# Editing a nanobody against a bacterial anti-anti-sigma factor

Target, a bacterial anti-anti-sigma factor: MGVPLIEHDRYLLVPIQSRLTDTELSELRAALLRWVREQHPRGVMIDVTLLDVLDAYAVRTLSDVGHWARLGGAPTVVVGIRSEVAQAMDRFGLAFEEVATAPNWAEGLRVLAESA

Starting nanobody, numbered sequentially along its chain: QVQLVESGGGLVQAGGSLRLSCAASGFTFEIDMVWWYRQAPGKEREWVAAILLSEGITWYADSVKGRFTISRDNAKNTVYLQMNSLKPEDTAVYYCNVRVDVSPRTTDGYWGQGTQVTVSA

All structures and binding outcomes here were predicted by computation, and none was measured.

## Round 1: p.Arg99Ser + p.Thr107Glu

In the binder's CDR3, Arg99 formed a salt bridge with target Asp47 and a hydrogen bond with Thr49, while Thr107 hydrogen-bonded to the target backbone at Ile81 and Pro103. The predicted effect was strongly negative. No reliable complex emerged. Serine cannot supply a salt bridge, but either edit could have been responsible.

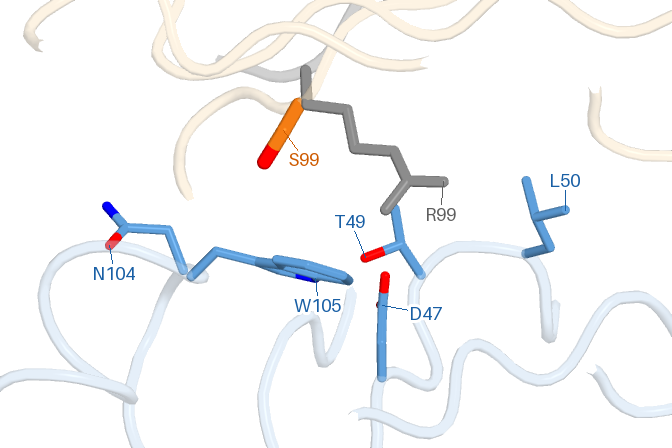
p.Arg99Ser laid onto the earlier pose near target Asp47 and Thr49, with the old side chain gray, the new one orange and target residues blue. Dashes in these pictures mark polar contacts in a single prediction; the text counts only contacts that most of the models share.

## Round 2: p.Leu52Phe

Leu52, in CDR2, rested against Ala106 on a target helix. Phenylalanine was predicted to impair binding severely. The variant could not be placed with confidence, perhaps because a rigid aromatic ring needs more room than the helix leaves.

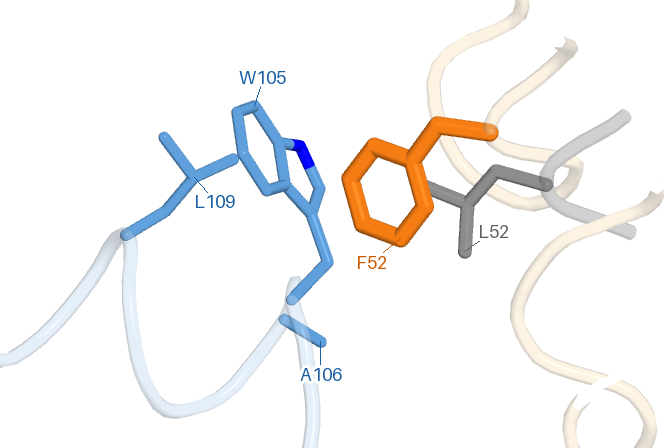
p.Leu52Phe beside target Trp105, Ala106 and Leu109.

## Round 3: p.Thr106Tyr

Thr106, in CDR3, lay against target Arg82 and Ser83. The edit was predicted to be harmless but was not kept. Tyrosine contacted target Ser83 and Ala86, while binder Thr107 and Asp108 lost hydrogen bonds to target Ile81 and Ser83, respectively. These changes may have cancelled out.

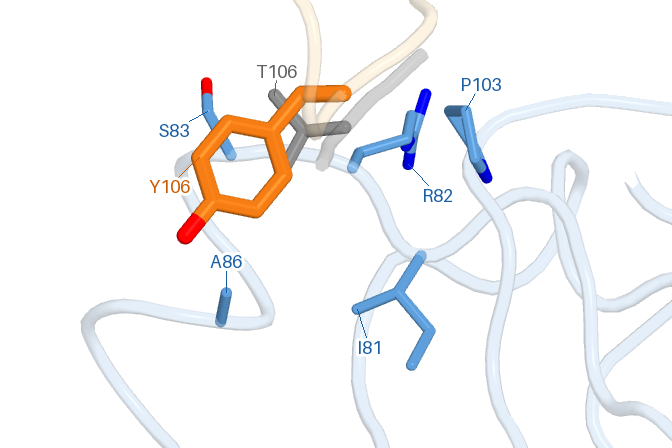
p.Thr106Tyr near target Arg82, Ser83 and Ala86.

## Round 4: p.Glu55Gly

Glu55, in CDR2, had no lasting contact with the target. Predicted affinity was higher with glycine, and this variant became the current lead. Glycine made no steady contact either, and binder Ile57 lost touch with target His8. The contacts do not explain the gain, though glycine may have eased the loop's turn.

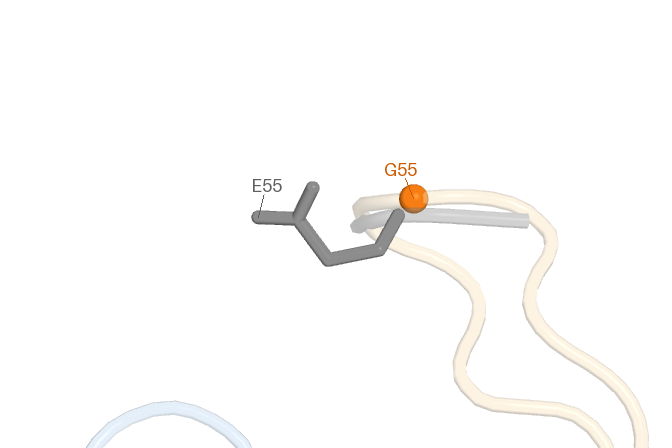
p.Glu55Gly, with no target residue near enough to draw.

## Round 5: p.Asp101Asn + p.Thr107Val + p.Gly109Ala

In CDR3, Asp101 hydrogen-bonded to target Asn104, Thr107 bonded to the backbone of target Ile81 and Pro103, and Gly109 grazed target Thr49. Together the edits gave a predicted gain, and all were carried forward.

Asn101 kept the hydrogen bond, and Ala109 brushed target Thr49 and Arg82. Val107 nestled against target Gly80, Arg82 and Pro103, pairing its backbone with Ile81 and Ser83. Valine keeps threonine's branched shape without the hydroxyl, which may suit this spot, but its contribution was not isolated.

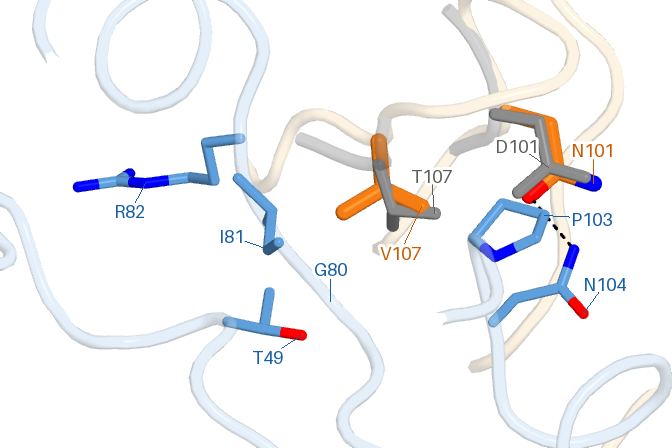
p.Thr107Val and p.Asp101Asn near target Gly80, Ile81, Pro103 and Asn104.

## Round 6: p.Asn101Arg + p.Ser103Glu + p.Arg105Ala

Binder Asn101 hydrogen-bonded to target Asn104. Further along CDR3, Ser103 skimmed target Pro103, and Arg105 skimmed both Ile81 and Pro103. Predicted affinity was essentially unchanged, so the current lead stood.

Arg101 traded the hydrogen bond for a salt bridge with target Glu107 and contact with Pro103, which binder Val107 no longer met. Binder Glu103 had no stable partner, and Ala105 remained peripheral. The exchanges appeared to balance.

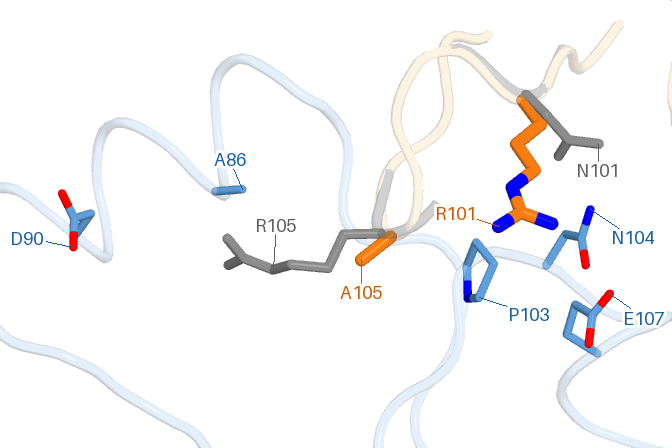
p.Asn101Arg and p.Arg105Ala near target Pro103, Asn104 and Glu107.

## Round 7: p.Thr106Ser

Binder Thr106 still leaned on target Arg82 and Ser83. The predicted effect of removing its methyl group was neutral, and the edit was set aside. Serine hydrogen-bonded to target Ser83, possibly offsetting the lost packing.

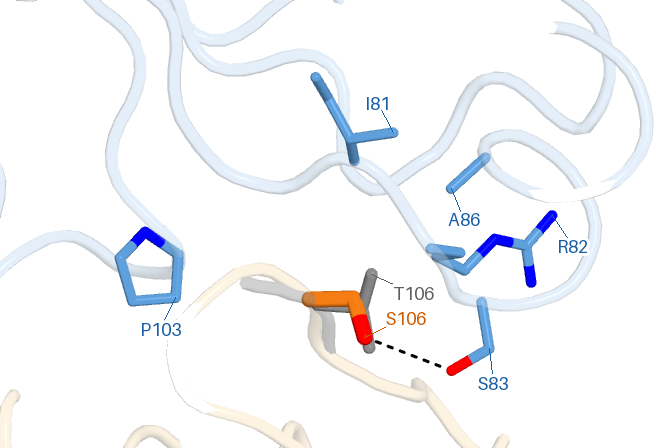
p.Thr106Ser beside target Arg82 and Ser83.

## Round 8: p.Leu52Thr + p.Arg99Tyr + p.Ser103Asp

Binder Leu52 contacted target Ala106, binder Arg99 held target Asp47 and Thr49, and binder Ser103 grazed target Pro103. A large predicted loss followed, with no dependable binding geometry. Losing the salt bridge was a plausible cause, although the other edits may have contributed.

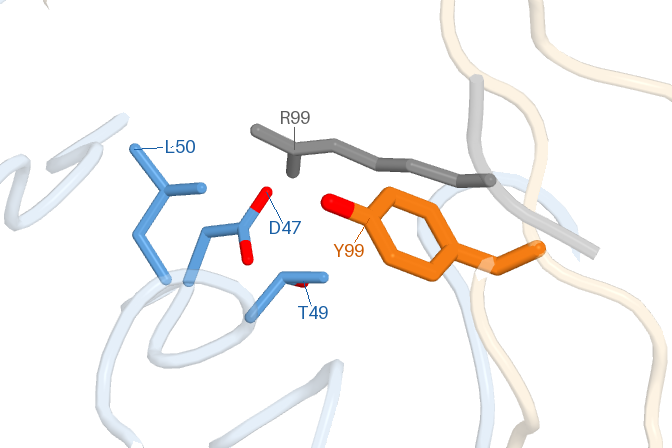
p.Arg99Tyr near target Asp47, Thr49 and Leu50.

## Round 9: p.Thr106Ala

This edit shortened binder Thr106, which abutted target Arg82 and Ser83. It was predicted to be harmless, and the current lead was retained. Alanine only brushed target Ser83 and Pro103, while binder Val107 lost its backbone pairing and its contact with target Arg82. The contacts leave this tolerance unexplained.

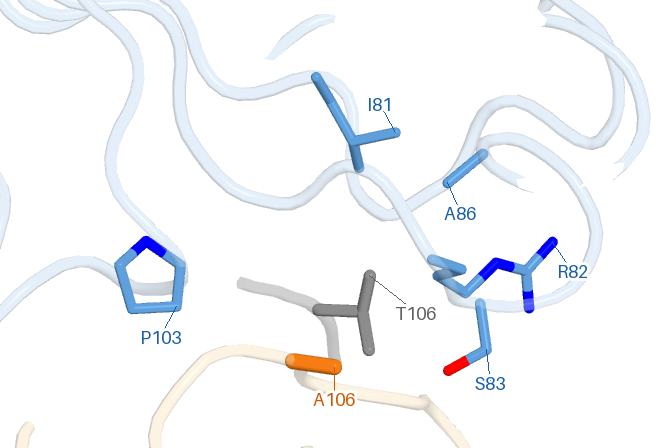
p.Thr106Ala near target Ile81, Arg82 and Ser83.

## Round 10: p.Leu53Pro + p.Pro104Asn

Leu53, in CDR2, had no consistent target partner, and Pro104, in CDR3, only grazed target Pro103. The pair was predicted to improve binding and joined the current lead.

Neither new residue added a contact. Binder Leu52 actually parted from target Ala106, and binder Thr106 from target Arg82. Because proline restricts the backbone, the gain may have come from reshaping either loop.

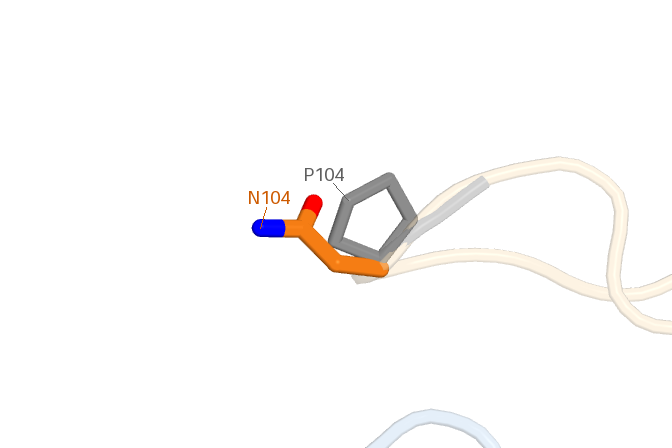
p.Pro104Asn, with no target residue close enough to show.

## Round 11: p.Arg99His + p.Ala109Glu

Binder Arg99 engaged target Asp47 and Thr49, while binder Ala109 lightly touched target Thr49 and Arg82. The combination was predicted to be very harmful, and its placement was uncertain. Histidine is shorter than arginine and mostly uncharged, so it probably could not replace the salt bridge. The added glutamate may also have mattered.

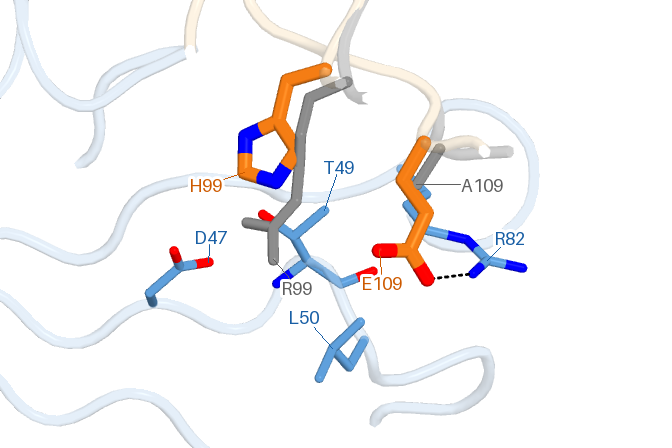
p.Arg99His and p.Ala109Glu near target Asp47, Thr49 and Arg82.

## Round 12: p.Asp32Leu

Asp32, in CDR1, sat against target Asn104. With leucine, predicted affinity was much lower. The new side chain found no steady partner, and the interface shifted. Binder Trp35, Trp47 and Trp59 lost interactions with target Pro15, Pro4 and His8, respectively, despite new contacts elsewhere. A hydrophobic side chain probably suited this polar spot poorly.

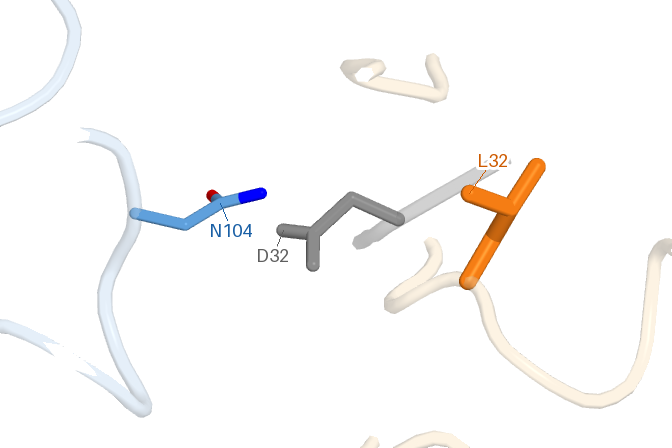
p.Asp32Leu beside target Asn104.

## Round 13: p.Trp35Phe + p.Asn97Asp + p.Asn101Tyr

Trp35, in CDR1, lay against target Pro15 and Trp105. In CDR3, Asn97 skimmed target Leu50 and Asn101 hydrogen-bonded to target Asn104. The edits were predicted to impair binding greatly, and no trustworthy complex was obtained. A smaller ring at 35, a negative charge at 97 or extra bulk at 101 could each have been responsible.

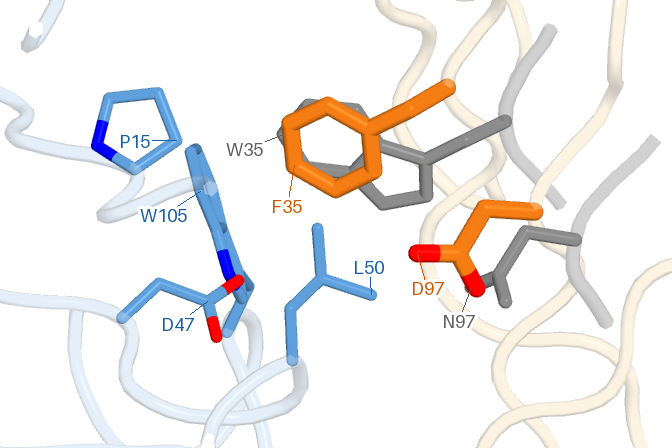
p.Trp35Phe and p.Asn97Asp near target Pro15, Asp47, Leu50 and Trp105.

## Round 14: p.Asn104Tyr + p.Val107Leu

Binder Asn104 grazed target Pro103, while binder Val107 fitted against target Gly80 and Pro103 and paired its backbone with Ile81 and Ser83. The predicted loss was large.

Tyrosine remained peripheral. Leucine kept the backbone pairing and the Gly80 contact but exchanged target Pro103 for Thr49 and Asn104, and binder Thr106 regained target Arg82. Leucine may have been too long, though tyrosine could not be excluded as the cause.

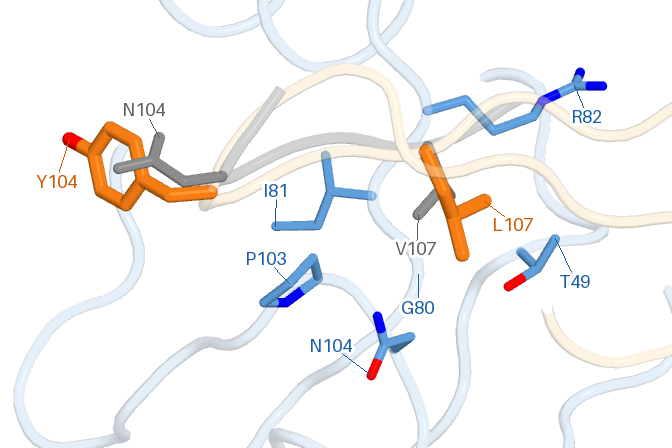
p.Val107Leu and p.Asn104Tyr near target Thr49, Gly80, Pro103 and Asn104.

## Round 15: p.Arg99Asn + p.Asn101Asp + p.Arg105Tyr

Binder Arg99 held target Asp47 and Thr49, binder Asn101 bonded to target Asn104, and binder Arg105 brushed target Ile81 and Pro103. The predicted effect was sharply negative, leaving the binding mode unresolved. The starting design had accommodated Asp101, so the other edits, especially the loss of Arg99, were likelier causes.

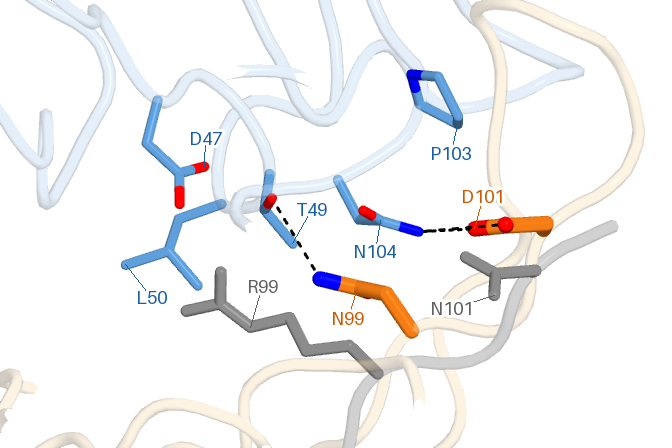
p.Arg99Asn and p.Asn101Asp near target Asp47, Thr49 and Asn104.

## Round 16: p.Asn104Lys

Binder Asn104 made only glancing contact with target Pro103. Lysine left predicted affinity about level and was not adopted. Its contact was equally faint, suggesting that this side chain mostly faced solvent.

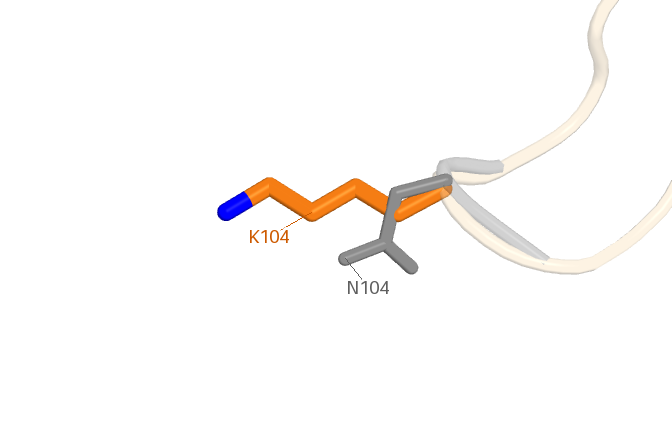
p.Asn104Lys, with no target residue within drawing range.

## Round 17: p.Arg99Glu

This edit reversed the charge of binder Arg99, the partner of target Asp47 and Thr49. It was predicted to be severely harmful, and no credible complex formed. Glutamate could not make the salt bridge and probably repelled target Asp47. As a lone edit, it supported the inference that losing Arg99 had hurt the earlier combinations.

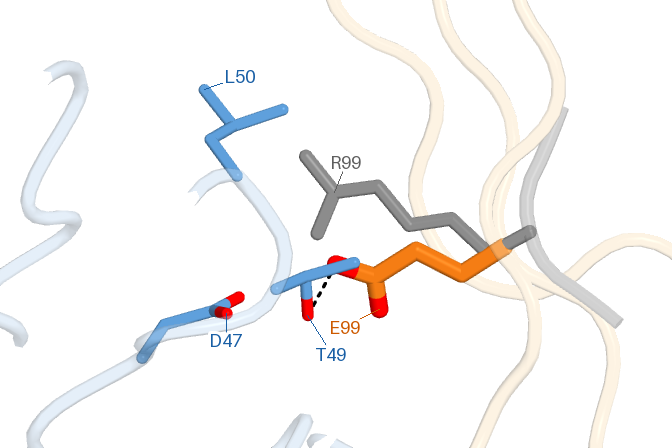
p.Arg99Glu near target Asp47, Thr49 and Leu50.

## The resulting design

The best design came from round 10 and carried p.Leu53Pro + p.Glu55Gly + p.Asp101Asn + p.Pro104Asn + p.Thr107Val + p.Gly109Ala. Its predicted binding was far better than the starting nanobody's, and its interface was modelled with confidence.

Final sequence: QVQLVESGGGLVQAGGSLRLSCAASGFTFEIDMVWWYRQAPGKEREWVAAILPSGGITWYADSVKGRFTISRDNAKNTVYLQMNSLKPEDTAVYYCNVRVNVSNRTVDAYWGQGTQVTVSA

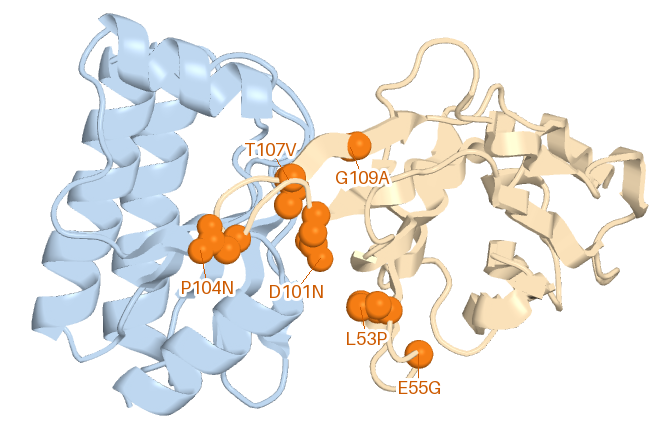
The final complex, with the target pale blue, the binder pale orange and side chains that differ from the start as orange spheres.

## What this target wants from a binder

The predictions favored a long, positively charged arginine at binder position 99, reaching target Asp47 and Thr49. Every variant lacking it fared far worse. They also favored polar Asp32 and were compatible with a hydrogen-bonding Asn101, both beside target Asn104. Compact Val107 lay against target Gly80 and Pro103 and paired its backbone with Ile81 and Ser83, while binder Asp108 also hydrogen-bonded to Ser83.

Large, mostly aromatic side chains supplied the rest of the modelled interface, although none was tested alone. Binder Met33, Trp35 and Trp59 met target Trp105, with Trp59 also bonding to His8. In the framework, Trp47 covered target Pro4 and Ile6, and Tyr37 and Trp111 covered target Leu50.

Away from the main contacts, the predictions favored binder Gly55 and the pair of Pro53 and Asn104, possibly through loop shape. Position 106 tolerated tyrosine, serine and alanine. The predictions argued against replacing Arg99, placing phenylalanine at 52 or leucine at 32, and combining Tyr104 with Leu107.